Student: The target is a YCII-related domain-containing protein from Chitinophaga terrae: MGPVDYNSLHHAMVFFERLKENDKRREAFYSCLEQRGKVCLRGNAQNNACEFILFFVSDHSELWELIEQDPGIQSGYCRLTDAYPVLLTATRQTASPSAIK

The starting design is an antibody Fv: VH: DVQLQESGPSLVKPSQTLSLTCSVTGDSFRSDFWSWIRKFPGNRLEYMGFVVYGGIANYNPSLKSRISITRDTSKNQYYLDLNSVTTEDTATYYCANYDLEYWGQGTLVTVSA VL: DIVLTQSPATLSVTPGNSVSLSCRASQSVSQYLHWYQQKSHESPRLLIKYADTLESGIPSRFSGSGSGTDFTLSINSVETEDFGMYFCQQRKRMPRTFGGGTKLEIK

Predicted structure:
């Protein structure tokens, strides 16, 4: 048994607050991450107060590198409010990369 | 109305793990992220990383193989573990909130045989 | 890492005079630059946020300016309680980094 890897991660649910309207650079950014298998799903609360994104990454450092590249974060259009390492309960399907739409 | 207090040993031997606790009092623990910063002899400050309420941490890349920042939401505490320390890790350690507005008093940790 | 270079390293001043402290970044940090004061045996105290925004409770004799790579902290009519260390800190990119500090001391 090797030492505990303090930085290891798998799925992380990340929450954002929307401060301004999205721009198309952010949509392209997340489409790319979905194709690379780094983002499994995205959603918004219906009241516009909260966006959530499920990431699949190898460690905390990879997660933050991706978040820092988010055009919405860089431009101040959104703000990260929380993030959780999560365990997924499979129901009917597993996420896999696919063509857009 | 937020207070932070560092606690832990003031002396750690080389190769051991430096472990510190930050206790947060006040009503901001859930609504903020919590950082560790250290000040070396000679007044050099280094930002070590932070943890969000949900438990995800962000680490200074220079430390990422040795550092762990965690929290216990039931105790309003967050923790620093720095393993494999050397005398170069001798510093005053501070806990602070994410925006570095509220700082603990600092605790000097000396790494010495 | 973004390196912040503060100058001068030490600044001696007679109370009542005004001073300016410089912080230069190795690459642009836009306005993501904060200023801190640290007196002997105390924790750092936030003075200025985002290059020019005075933190609540900080005397108006403190002000900040600059954008990009060149930043200035100004203290108008230095008071005896102002002596100590001053640090700039960038938060444009991780890791967040601090300057090496300027010591403000009595002449």
């Amino acid at each position: 048994m090797g030492p505990v890897d303090y930085n290891s991660l798998h799925h992380a649910m990340v929450f954002f607050e929307r401060l301004k309207e999205n721009d198309k650079r952010r949509e392209a950014f997340y489409s790319c991450l979905e194709q690379r298998g780094k983002v499994c799903l995205r959603g918004n609360a219906q009241n516009n107060a909260c966006e959530f994104i499920l990431f699949f990454v190898s460690d905390h450092s990879e997660l933050w590198e991706l978040i820092e590249q988010d055009p919405g974060i860089q431009s101040g259009y959104c703000r990260l409010t929380d993030a959780y390492p999560v365990l997924l309960t499979a129901t009917r399907q597993t996420a896999s990369p696919s063509a857009i739409k | 109305d937020v207070q932070l207090q560092e606690s832990g040993p003031s002396l750690v031997k080389p190769s051991q793990t430096l472990s510190l606790t930050c206790s947060v009092t006040g009503d901001s623990f859930r609504s903020d992220f919590w950082s560790w910063i250290r000040k070396f002899p000679g007044n050099r400050l280094e930002y070590m990383g932070f943890v969000v309420y949900g438990g995800i941490a962000n680490y200074n890349p220079s430390l990422k193989s040795r550092i762990s920042i965690t929290r216990d939401t039931s105790k309003n505490q967050y923790y620093l573990d720095l393993n494999s320390v050397t005398t170069e890790d001798t510093a005053t350690y501070y806990c602070a909130n994410y925006d570095l507005e509220y700082w603990g008093q600092g605790t000097l940790v000396t790494v010495s045989a | 890492d973004i390196v912040l270079t503060q100058s001068p390293a030490t600044l001696s001043v007679t109370p009542g005079n005004s001073v300016s402290l410089s912080c230069r970044a190795s690459q642009s940090v836009s306005q993501y630059l904060h200023w801190y004061q640290q007196k002997s045996h105390e924790s750092p105290r936030l003075l200025i946020k985002y290059a020019d925004t005075l933190e609540s409770g900080i005397p108006s004799r403190f002000s900040g300016s600059g954008s990009g790579t060149d930043f200035t902290l100004s203290i108008n009519s230095v008071e005896t309680e102002d002596f100590g260390m001053y640090f700039c800190q960038q938060r444009k990119r991780m890791p967040r980094t601090f300057g090496g500090g300027t010591k403000l001391e009595i002449k």

How does it sit on the target?

Tutor: Mainly through VH CDR-H2. Numbering runs sequentially along each chain, and residues without a VH or VL label are the target's. VH Phe50, VH Val52, VH Ile56 and VH Asn58 gather around Trp64 on a target helix. VH Ile56 also reaches the strand residues Ala83 to Pro85, while VH Phe33 rests against Leu80 and Thr81. All structures and binding effects here are computed, and would need experiments to confirm them.

Student: What happens with VH F29I+R30T+A57T and VL Y32N?

Tutor: Predicted affinity is far lower than for the start, our baseline. Originally, the VH Ala57 backbone hydrogen-bonds to His60 and Trp64, VH Arg30 grazes Tyr84, VL Tyr32 grazes Gln74, and VH Phe29 has no consistent contact. The candidate cannot be placed reliably, and no single change can be blamed.

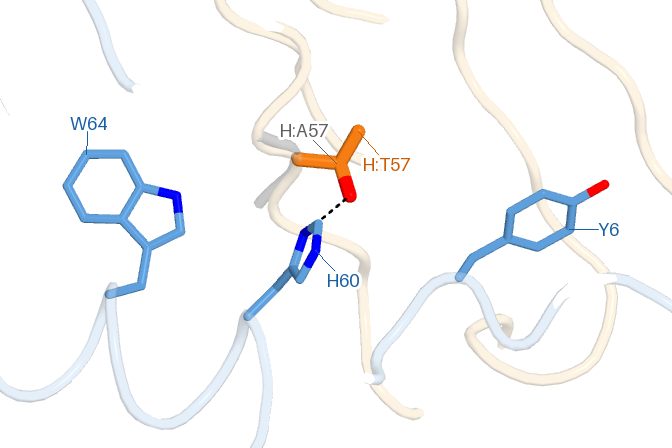
VH A57T is shown near Tyr6, His60 and Trp64, with the old side chain gray, the new one orange and target residues blue. In every panel, a dashed line is a polar contact in that particular model; a bond that most other predictions lack is treated as absent in the text.

Student: And VH G54F alone?

Tutor: It scores far below the baseline. VH Gly54 makes a backbone hydrogen bond to Asp82. The new pose is uncertain, but a bulky ring may not fit so close to the strand.

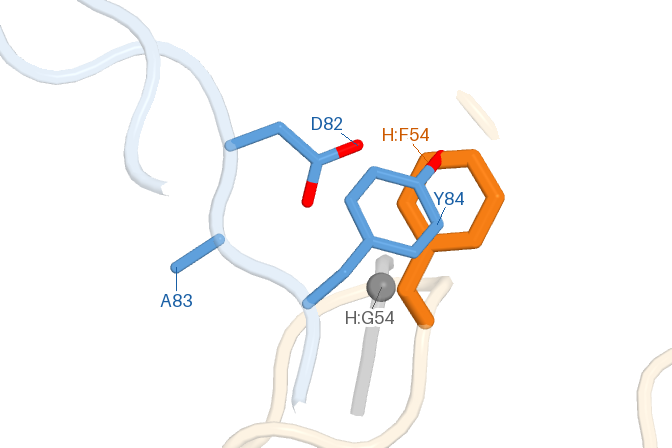
VH G54F is overlaid on the baseline pose beside Asp82, Ala83 and Tyr84.

Student: What about VH N58F?

Tutor: Predicted affinity is lower. VH Asn58 lies against Trp64, which might seem a natural partner for phenylalanine. With no dependable pose for the candidate, the contacts do not explain the loss.

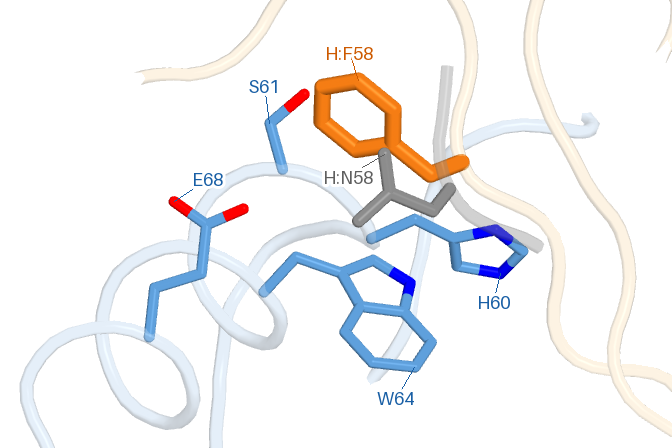
VH N58F appears with His60, Ser61, Trp64 and Glu68.

Student: How does VH F33N fare?

Tutor: It scores below the baseline. This CDR-H1 ring covers Leu80 and Thr81. A small polar amide probably cannot replace that nonpolar surface, though its placement is unresolved.

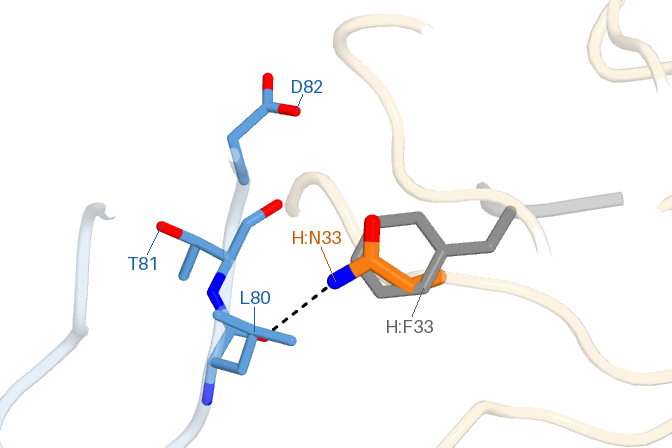
VH F33N is shown beside Leu80, Thr81 and Asp82.

Student: And VH G54Y+A57L?

Tutor: Predicted affinity is lower. Both original residues are small and hydrogen-bond to the target through their backbones. Bulky side chains might hinder that close approach, but the pose is too uncertain to tell.

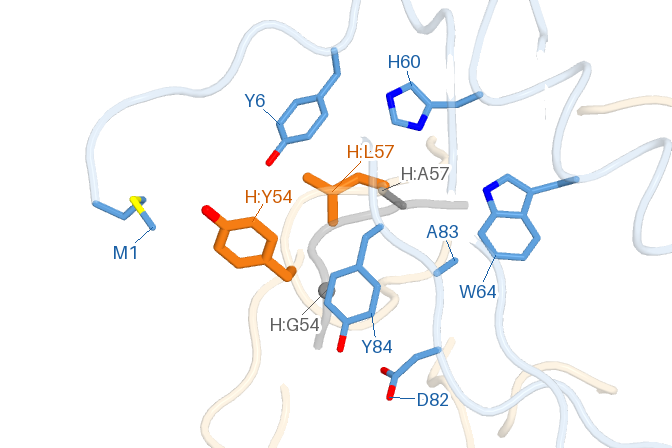
VH G54Y+A57L appears with target residues including His60, Trp64, Asp82 and Tyr84.

Student: What does VH F50Y+A57V do?

Tutor: It scores far below the baseline. It adds a hydroxyl to a ring that touches Trp64, and branching where the backbone bonds to His60 and Trp64. Either could disturb the fit; no trustworthy pose emerges.

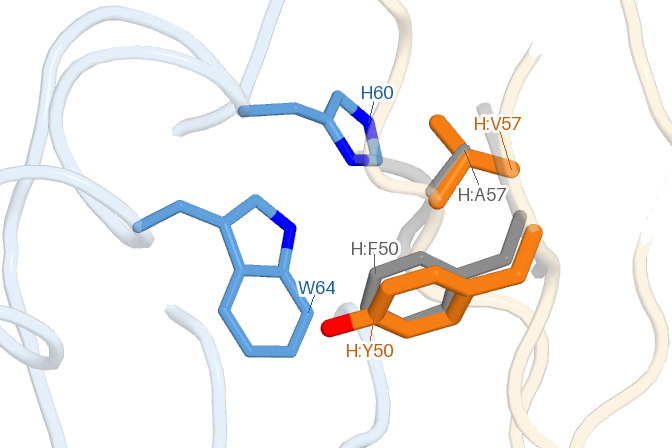
VH F50Y+A57V is drawn with His60 and Trp64.

Student: What of VH F50T+Y53F+G54R+G55S?

Tutor: Predicted affinity is much lower, with no settled pose. The candidate removes a ring from beside Trp64 and replaces the glycine bonded to Asp82. VH Tyr53 and VH Gly55 originally only brush the target. Lost packing or altered loop shape could be responsible.

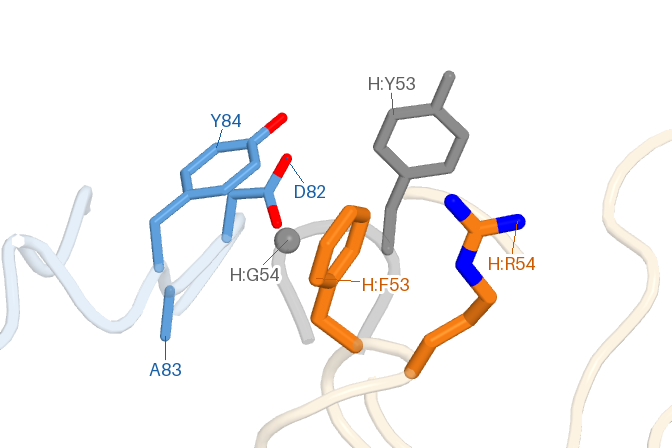
VH Y53F+G54R is shown near Asp82, Ala83 and Tyr84.

Student: And VH F33Q+A57V?

Tutor: The modelled interface deteriorates. VH Gln33 hydrogen-bonds to the Leu80 backbone, replacing the ring's packing. VH Val57 keeps its backbone bonds and leans on His60, and VL Tyr32 gains a bond to the Gln74 backbone. Together with VH F33N, this suggests that the ring is worth more than added hydrogen bonds, although the valine may contribute.

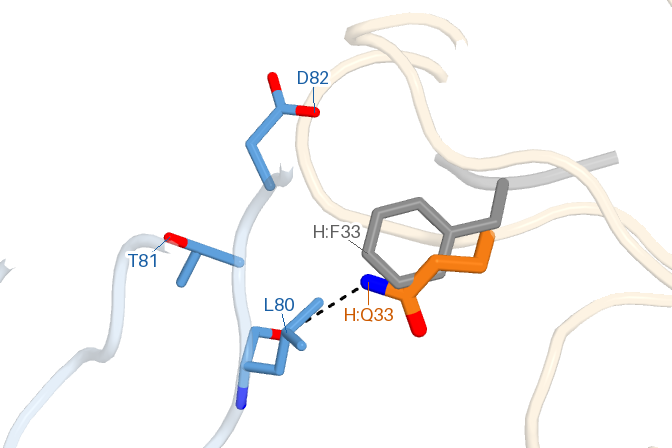
VH F33Q appears beside Leu80, Thr81 and Asp82.

Student: What happens with VH Y53P+I56M and VL Q31N+Y32L?

Tutor: The modelled interface improves, and this becomes the baseline. The pose shifts. VH Pro53 presses against Asp82, which the tyrosine only skimmed, and flexible VH Met56 trades Leu9 for His60. VL Leu32 leaves Gln74 for Glu68, while VL Asn31 just reaches Gln74.

Elsewhere, VH Phe33 gains Asp82, VH Tyr98 in CDR-H3 packs against and hydrogen-bonds to Glu68, and VH Ser68 loses Tyr6. The gain may come from this reseating, and belongs to the changes as a group.

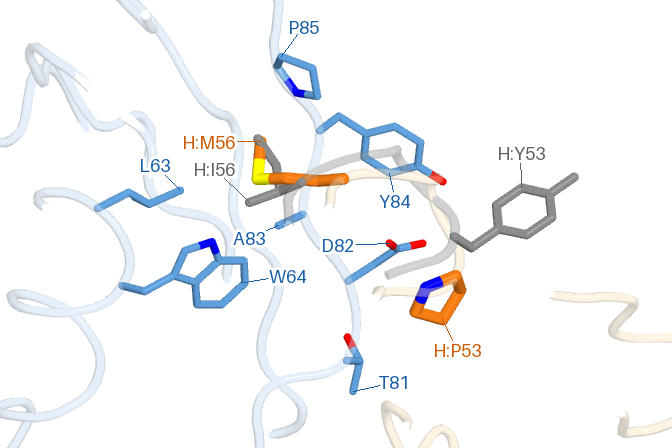
VH Y53P+I56M is shown with Leu63, Trp64 and the strand from Thr81 to Pro85.

Student: What does VH F50W do on that baseline?

Tutor: It scores far below it. Both rings lie against Trp64, so the contacts alone do not explain the drop. The larger indole may crowd a space that suits phenylalanine.

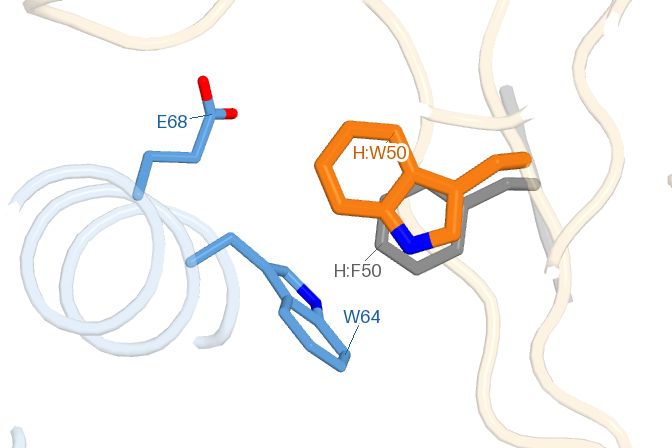
VH F50W is drawn with Trp64 and Glu68.

Student: How does VH G54S fare?

Tutor: Predicted affinity is higher, so the change is carried forward. Serine keeps the backbone bond to Asp82, adds a hydrogen bond to the Ala83 backbone and touches Tyr84. VH Tyr98 gains Leu80, while VH Met56 loses Leu63. A small hydroxyl group seems to suit this strand, though the bulkier replacements were compared with the earlier baseline.

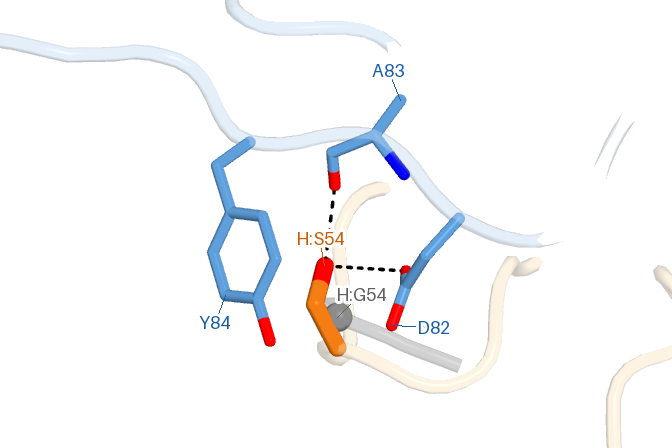
VH G54S appears beside Asp82, Ala83 and Tyr84.

Student: What about VH N58Q with VL N31S?

Tutor: It scores about level with the baseline, which stays. The longer VH Gln58 keeps Trp64, reaches His60 and hydrogen-bonds to Ser61. VL Ser31, however, loses the hydrogen bond that asparagine now makes to Gln74. The two effects may cancel.

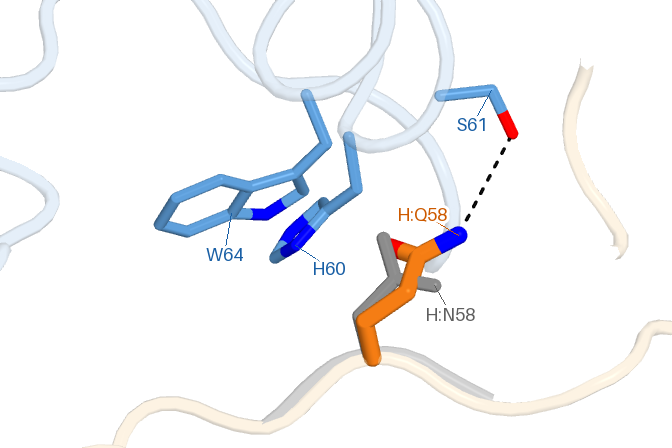
VH N58Q is shown with His60, Ser61 and Trp64.

Student: And VH F33Y+M56L?

Tutor: The modelled interface deteriorates sharply. VH Phe33 now spans Trp64, Leu80, Thr81 and Asp82, whereas tyrosine keeps only Leu80, adding a bond to its backbone. Branched VH Leu56 loses methionine's contacts with His60 and Tyr84. VH Tyr98 also leaves Leu80, VL Arg91 stops packing against Glu68, and VL Met94 trades Ser61 for Glu68. Reduced packing is the likely cause, but either change could drive it.

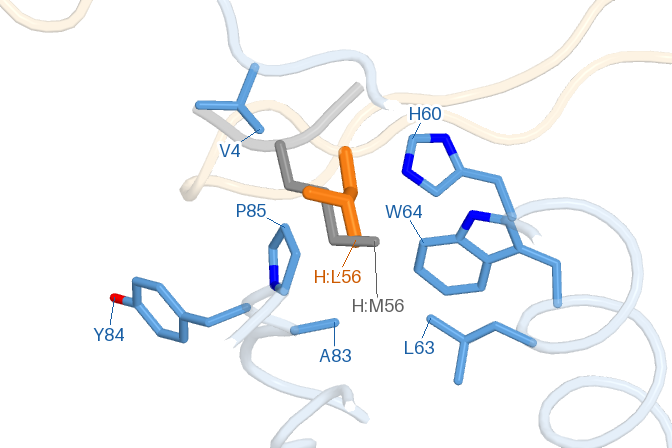
VH M56L appears among target residues including His60, Trp64, Ala83, Tyr84 and Pro85.

Student: What comes of VH N58Y with VL S30G?

Tutor: It scores above the baseline and replaces it. VH Tyr58 meets Trp64, as asparagine did, and VL position 30 has no consistent contact either way. The ring may cover Trp64 better, yet VH N58F scores below the start, so the hydroxyl or the shifted pose may matter. An indirect effect of VL Gly30 is also possible.

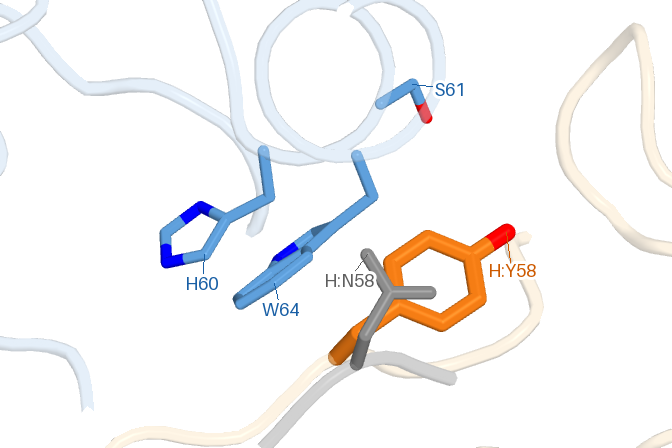
VH N58Y is drawn beside His60, Ser61 and Trp64.

Student: And VH S31N with VL K92N?

Tutor: Predicted affinity is essentially unchanged, so neither is kept. VH Ser31 bonds through its backbone to Arg79 and through its hydroxyl to the Thr81 backbone; asparagine merely skims that strand. VL position 92 grazes Glu65 and Gln69 either way, and VH Tyr59 gains Tyr6. The contacts leave unclear why losing those bonds costs so little.

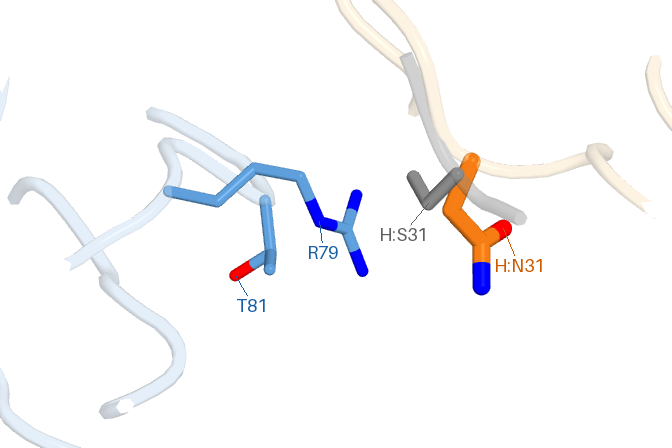
VH S31N is shown near Arg79 and Thr81.

Student: Which design is best overall?

Tutor: The one carrying VH Y53P+G54S+I56M+N58Y and VL S30G+Q31N+Y32L. It scores far above the start, with a confidently modelled interface: VH: DVQLQESGPSLVKPSQTLSLTCSVTGDSFRSDFWSWIRKFPGNRLEYMGFVVPSGMAYYNPSLKSRISITRDTSKNQYYLDLNSVTTEDTATYYCANYDLEYWGQGTLVTVSA VL: DIVLTQSPATLSVTPGNSVSLSCRASQSVGNLLHWYQQKSHESPRLLIKYADTLESGIPSRFSGSGSGTDFTLSINSVETEDFGMYFCQQRKRMPRTFGGGTKLEIK

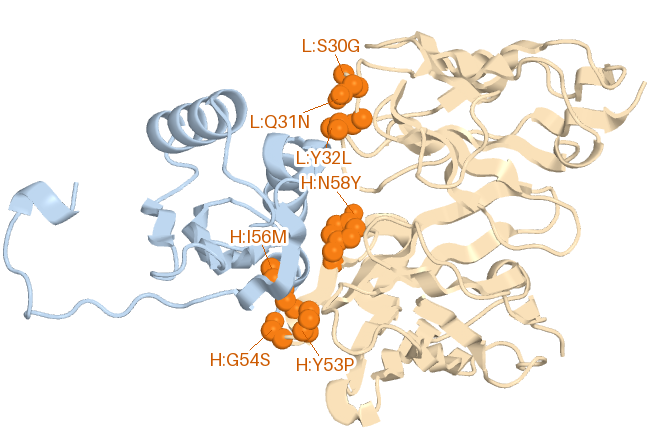
The whole final complex shows the target in pale blue and the binder in pale orange, with side chains that differ from the start as orange spheres.

Student: So what does this target want from a binder?

Tutor: The predictions favor aromatic and nonpolar side chains around Trp64: VH Phe33, VH Phe50, VH Val52, VH Met56, VH Tyr58 and VL Met94. Along the strand from Leu80 to Pro85, they favor broad packing by VH Phe33 and VH Met56, with compact VH Pro53 and a small hydrogen-bond donor, VH Ser54, the only change shown to help by itself. The helix's acidic residues take polar partners in the final model: VL Arg93 forms a salt bridge with Glu65, while VL Arg91 and VL Arg96 pair with Glu68, alongside the hydrogen bond from VH Tyr98. No candidate varies those partners.

The predictions disfavor polar replacements for VH Phe33, enlarging VH Phe50 and bulk at VH position 54. Every candidate replacing VH Ala57 also scores lower, though always with other changes. Above all, they caution against giving up broad packing for an extra hydrogen bond.